User: The target is a thioredoxin family protein from Candidatus Saccharibacteria.

Target sequence: MRVVMVYREKSEHRMAVETFLREYRYRTGREIETLDPDTREGVAFCRLYDIVEYPTIVAVTDDGVLYQRWRGAQLPTINEVQSAALA

Starting binder: SPDDEAEHALALLRVLFRNPGLTPEERRRFVRLLRRARRSGDYAAFRRAVKDFLERRREERRAAQ

All structures and shifts in binding here are computed by a model that judges predicted interfaces, and none is measured.

The first variant is N19R/R57K. Binder N19, in a loop, hydrogen-bonds to target R2 and touches D63 and G64, while binder R57, in helix 3, salt-bridges to target D63 and touches V65. Which direction does affinity move?

Reply: Sharply downward, in the prediction. The variant has no reliable placement on the target, so there are no new contacts to read, and neither change can be blamed alone. The starting design remains the current lead.

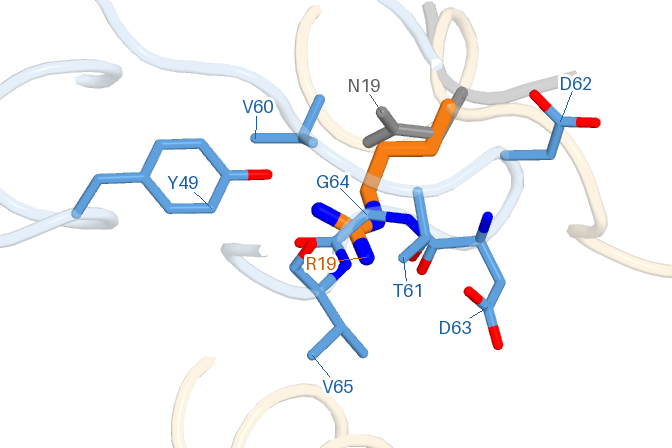
N19R overlaid on the earlier pose, with the old side chain gray, the new one orange and target residues, including D62, D63 and G64, blue. Each close-up shows one of several predicted models, with close polar atoms joined by dashes; the text follows the consensus of the predictions, so the two can differ.

User: Binder G21, in the same loop, makes a backbone-to-backbone hydrogen bond with target D62. In which direction does G21Y push binding?

Reply: Predicted binding drops steeply, and no dependable bound arrangement emerges. The loop may have trouble fitting a bulky ring where it had a flexible glycine.

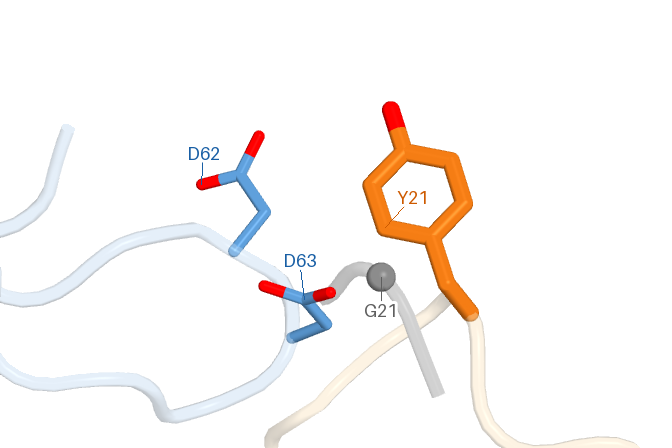
G21Y beside target D62 and D63.

User: Its neighbor P20 rests against target D62. How does P20N fare compared with the current lead?

Reply: It is predicted to fare much worse, with its position on the target uncertain. Proline restricts the backbone, so it plausibly holds the loop in a shape that asparagine cannot maintain.

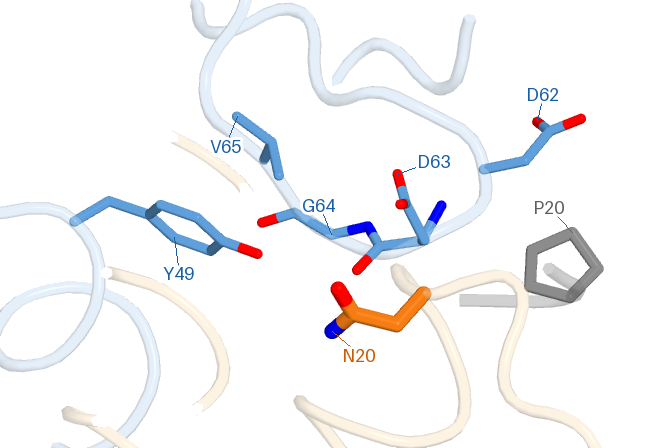
P20N overlaid on the earlier pose, near target D62, D63 and G64.

User: Binder A11, in helix 1, lies against target R40, and binder R57 meets target D63 and V65. Is A11V/R57K an improvement?

Reply: No, it is a large predicted step backward, without a trustworthy complex. Branched valine could crowd the contact and suits a helix less well than alanine, but its effect is not separated from that of R57K.

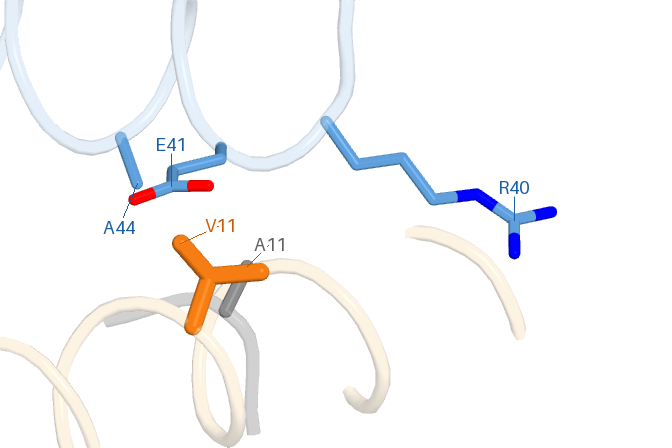
A11V with target R40, E41 and A44.

User: Next is E7Q/L54R. Binder E7, in helix 1, salt-bridges to target R40, and binder L54, in helix 3, sits against target L48 and G64. Which way does affinity move?

Reply: Far downward, by the model, which finds no convincing way to seat the binder. Glutamine lacks the charge that pairs with target R40, and arginine brings a charge to a nonpolar contact. Either could be costly.

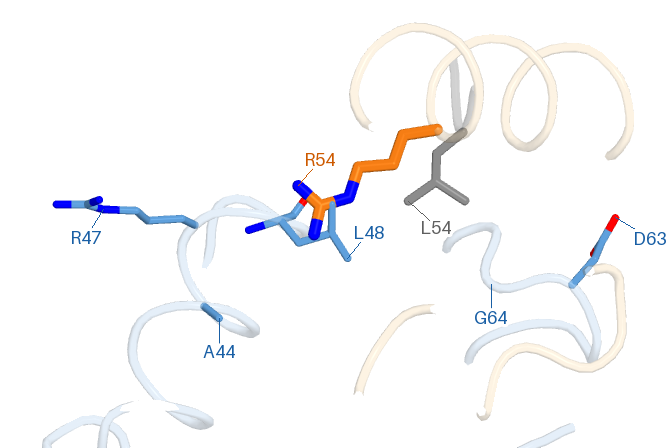
L54R overlaid on the earlier pose, near target L48, D63 and G64.

User: Binder G21 has its backbone bond to target D62, while binder R61, in helix 3, touches target T61 and V65 and salt-bridges to D63. Where does G21R/R61Y push binding?

Reply: Downward, as computed. R21 keeps the backbone bond and leans on target D62 and D63, and binder N19 gains a hydrogen bond to the backbone of target D63. Y61, however, touches only target T61. The salt bridge and V65 contact lost there may outweigh the loop's gains.

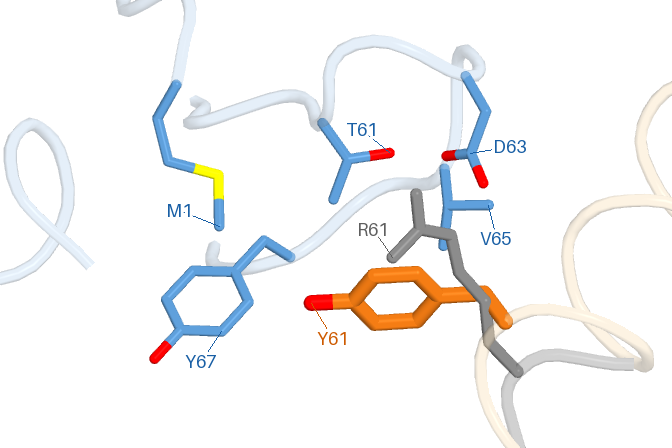
R61Y with target T61, D63 and V65.

User: In helix 1, binder E7 pairs with target R40, and binder R18 sits near the likewise positive target R2. How does E7W/R18Y fare?

Reply: Much worse in the prediction, with no clear binding position. Any relief of repulsion near target R2 may be too small to pay for losing a salt bridge and accommodating two large rings.

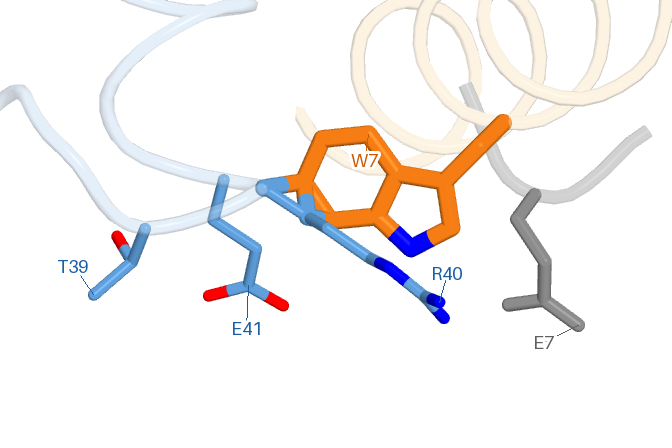
E7W with target T39, R40 and E41.

User: Binder P20 touches target D62, and binder R58, in helix 3, touches target V65. Does P20Y/R58A improve on the current lead?

Reply: No, it is expected to be a major setback, and the bound geometry is unresolved. That fits the idea that the loop depends on proline, although shortening R58 may contribute.

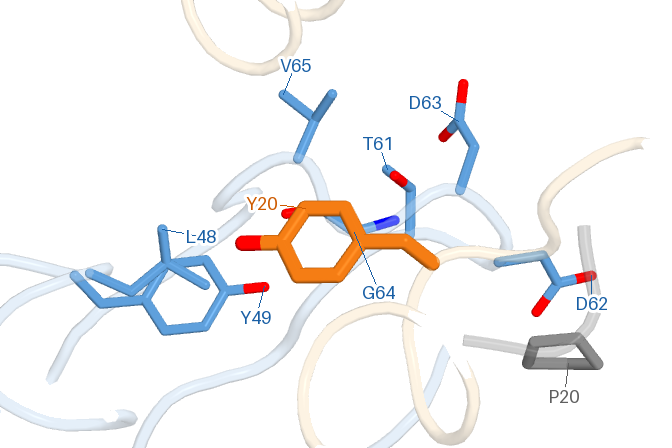
P20Y overlaid on the earlier pose, near target D62, D63 and V65.

User: Binder V50, in helix 3, only grazes target L48, while binder R61 contacts target T61, D63 and V65. Which direction does affinity take with V50S/R61D?

Reply: Steeply downward, the model predicts, and it cannot place the binder with confidence. Aspartate would put a negative charge near target D63, where arginine made a salt bridge. Serine might also weaken the helix or its nonpolar packing.

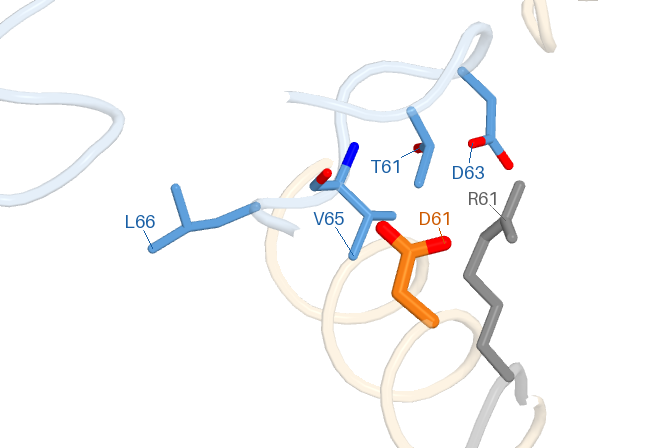
R61D overlaid on the earlier pose, near target T61, D63 and V65.

User: The binder's R47, in helix 3, has no consistent contact with the target. In which direction does R47Y push binding?

Reply: Strongly upward, in the prediction. Binder Y47 lies against the target's own R47 and hydrogen-bonds to it, and binder L12 now reaches that arginine too. Tyrosine probably suits the spot because it offers arginine a flat ring and a hydroxyl in place of another positive charge. This variant becomes the current lead.

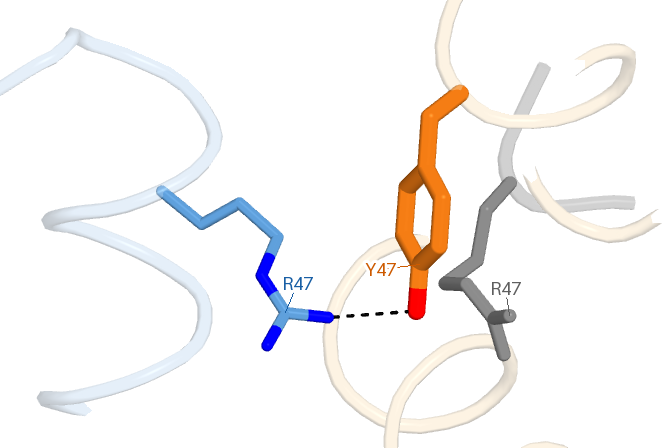
Binder change R47Y beside target R47.

User: On that background comes V15W/R57K. Binder V15, in helix 1, touches target A44 and F45, and binder R57 contacts target D63 and V65. How does it fare?

Reply: Far better, as modelled. W15 spreads across target R2, E33, E41, F45 and V60, with a hydrogen bond to E33 and a backbone hydrogen bond involving R2. K57 preserves the old contacts, including the salt bridge to target D63.

Elsewhere, binder E5 gains a salt bridge to target R47, and binder H8 meets target R40 and V43. Binder L12 loses target R47, and binder N19 loses target D63 and G64. The contacts suggest that tryptophan fills a broad, partly polar site, though the two changes are not separated here. Both join R47Y in the current lead.

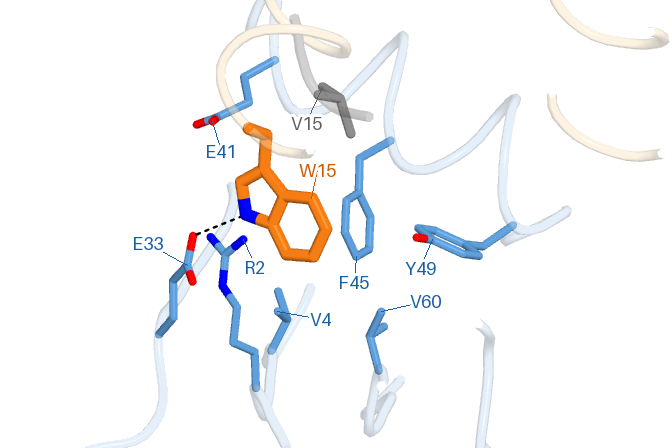
V15W among target R2, E33, E41, F45 and V60.

User: Binder W15 now occupies that site, and binder N19 hydrogen-bonds to target R2 and touches D62. Is W15Q/N19Y an improvement?

Reply: No, predicted binding falls a long way, and the model settles on no reliable complex. Glutamine can hydrogen-bond but probably cannot replace the broad ring surface, and tyrosine may crowd the loop.

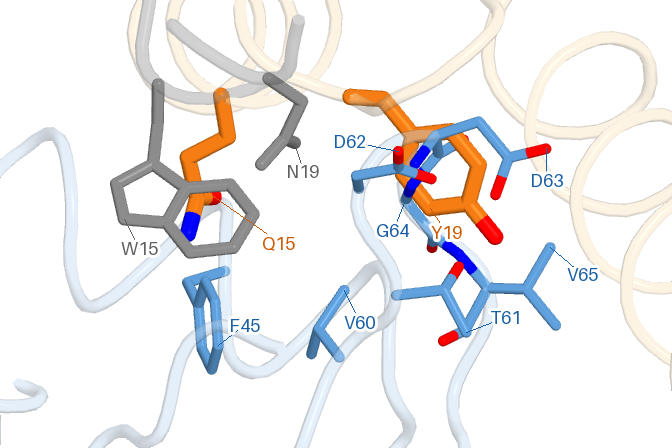
W15Q/N19Y overlaid on the earlier pose, near target F45, V60 and D62.

User: Binder P20 still rests on target D62. Which way does affinity move with P20G?

Reply: Far downward, by the calculation. G20 only brushes target D63. Binder G21 loses its backbone bond to target D62, binder W15 its packing against target E33, and binder K57 its packing against target D63. Such scattered losses from one change suggest that a stiff loop helps position the neighboring helices.

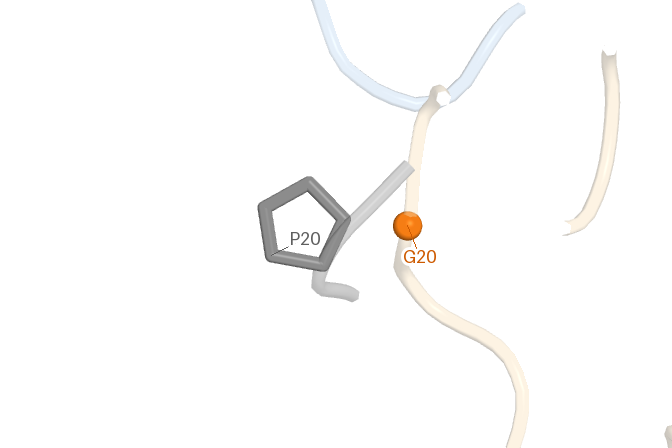
P20G with the old binder overlaid on the new pose, and no target residue near enough to draw.

User: Binder W15 spans target R2, E33, E41, F45 and V60, and binder R58 touches target V65. Where does W15Y/R58A push binding?

Reply: Strongly downward, as predicted. Y15 retains only target R2 and F45, and binder N19 no longer nestles against target R2. A58 still touches target V65, so the likelier cause is that tyrosine lacks tryptophan's reach and its bond to E33, though R58A may share the cost.

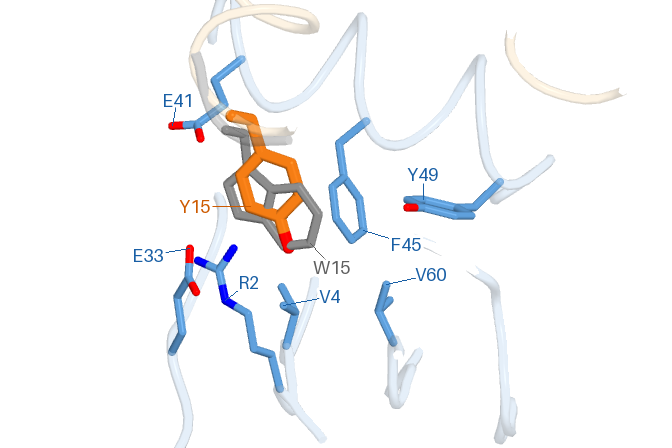
W15Y among target R2, E33, F45 and V60.

User: Binder E7 salt-bridges to target R40, while binder R61 salt-bridges to target D63 and touches T61. How does E7Y/R61A compare with the current lead?

Reply: It is predicted to fare much worse. Y7 lies against target R40 without pairing charges, A61 makes no lasting contact, and binder R18 loses a salt bridge to target E41. A ring against R40 apparently cannot make up for the combined loss of these charge pairs.

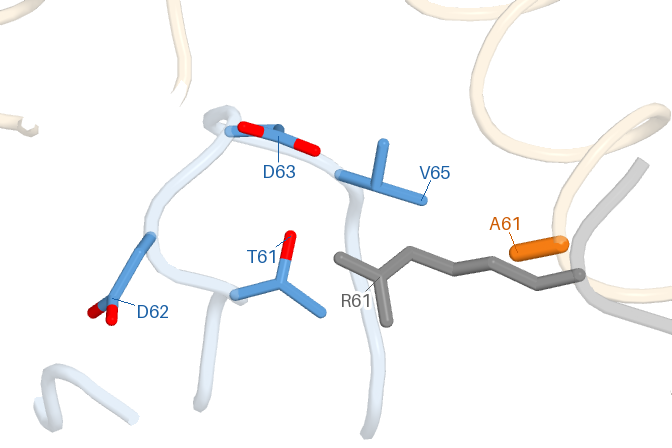
R61A with target T61, D63 and V65.

User: Binder N19 contacts target R2 and D62. Binder K51, in helix 3, lies along target L48 and salt-bridges to D50. Does N19G/K51M improve binding?

Reply: No, it is a large computed step backward, leaving the binder's placement in doubt. Methionine could cover target L48 but has no charge to offer D50, while glycine removes a side chain and may loosen the loop.

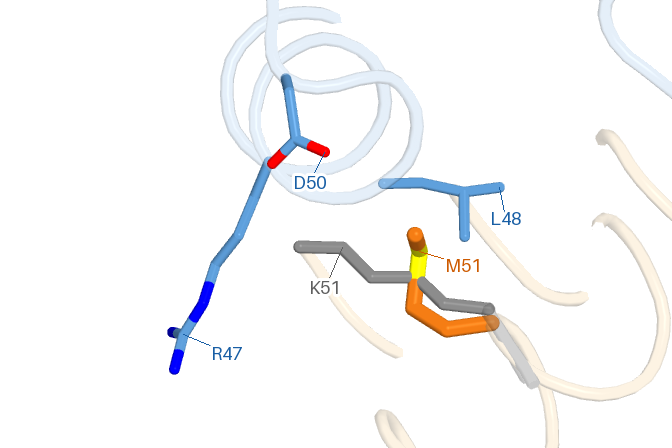
K51M overlaid on the earlier pose, near target R47, L48 and D50.

User: Binder A11 touches target R40 and E41, and binder W15 fills the site around target E33 and F45. Which direction does affinity move with A11V/W15V?

Reply: Downward, in the model. V11 touches only target R40, and V15 only target E41 and F45. Binder E5 and H8 lose the contacts they had gained, while binder L12 regains target R47 and binder N19 regains target D63 and G64. This reversal occurs with K57 still present, which suggests that W15 drives the rearrangement, although A11V complicates the comparison.

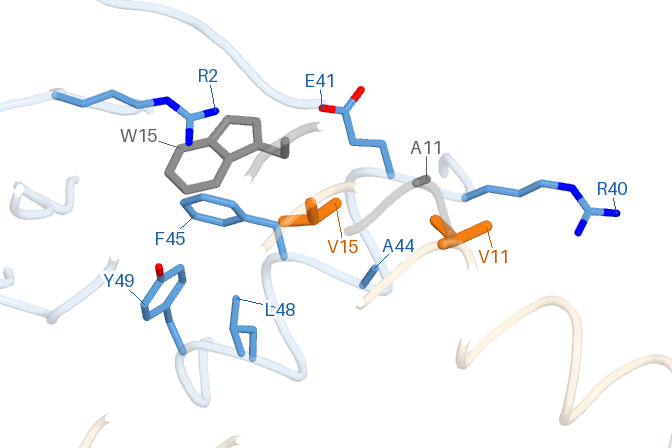
A11V/W15V with target R40, E41, A44 and F45.

User: Binder N19 hydrogen-bonds to target R2 and touches D62, and binder V50 now sits against target L48. In which direction does N19R/V50L push binding?

Reply: Upward, the model predicts, making this the current lead. R19 salt-bridges to target D62 and still touches R2, though it gives up the hydrogen bond and brings like charges close. L50 keeps the contact with target L48, and binder G21 loses its backbone bond to target D62.

The new charge pair, a snugger fit from leucine, or both may outweigh those costs. N19R also appears in the much poorer first variant, so its value may depend on the surrounding sequence.

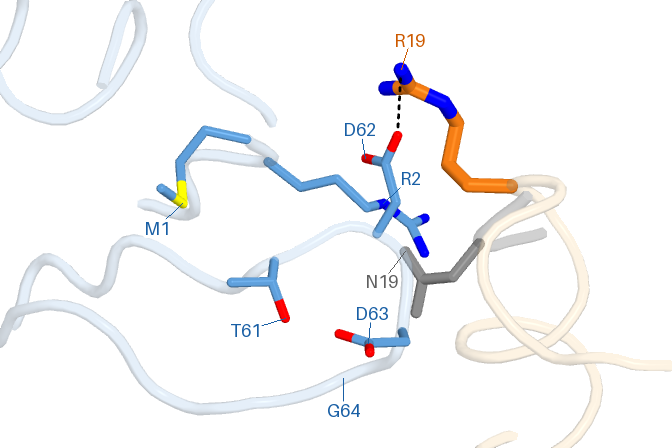
N19R with target R2, D62 and D63.

User: Which design comes out best overall?

Reply: The one carrying V15W/N19R/R47Y/V50L/R57K. It is predicted to bind far better than the start, and its interface is modelled with confidence.

Final binder: SPDDEAEHALALLRWLFRRPGLTPEERRRFVRLLRRARRSGDYAAFYRALKDFLERKREERRAAQ

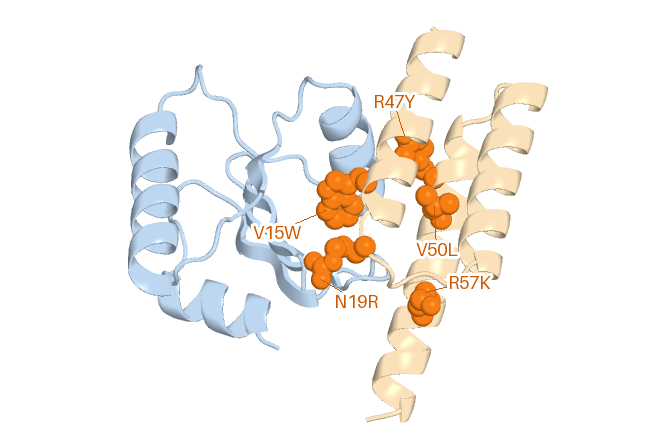
The whole final complex, with the target pale blue, the binder pale orange and side chains that differ from the start as orange spheres.

User: What does this target want from a binder?

Reply: In binder helix 1, the predictions favor tryptophan at 15, covering target V4, F45 and V60 while hydrogen-bonding to E33. Around it they favor a small A11 and complementary charges: binder E5 with target R47, binder E7 with target R40, and binder R18 with target E33 and E41.

In the binder's loop, they favor proline at 20, probably for its shape, and glycine at 21. Arginine at 19 can pair with target D62 in the final setting.

In binder helix 3, tyrosine at 47 against target R47 is the only predicted gain traced to a single change. Binder L50 and L54 give target L48 nonpolar partners, while positive side chains meet the target's acids, K51 pairing with D50, and K57 and R61 with D63.

The predictions argue most directly against replacing binder P20 or putting tyrosine at 21. They also disfavor smaller residues at 15, removing the charges at 7, 51 or 61, and polar residues at 50 or 54, though that evidence comes from paired changes.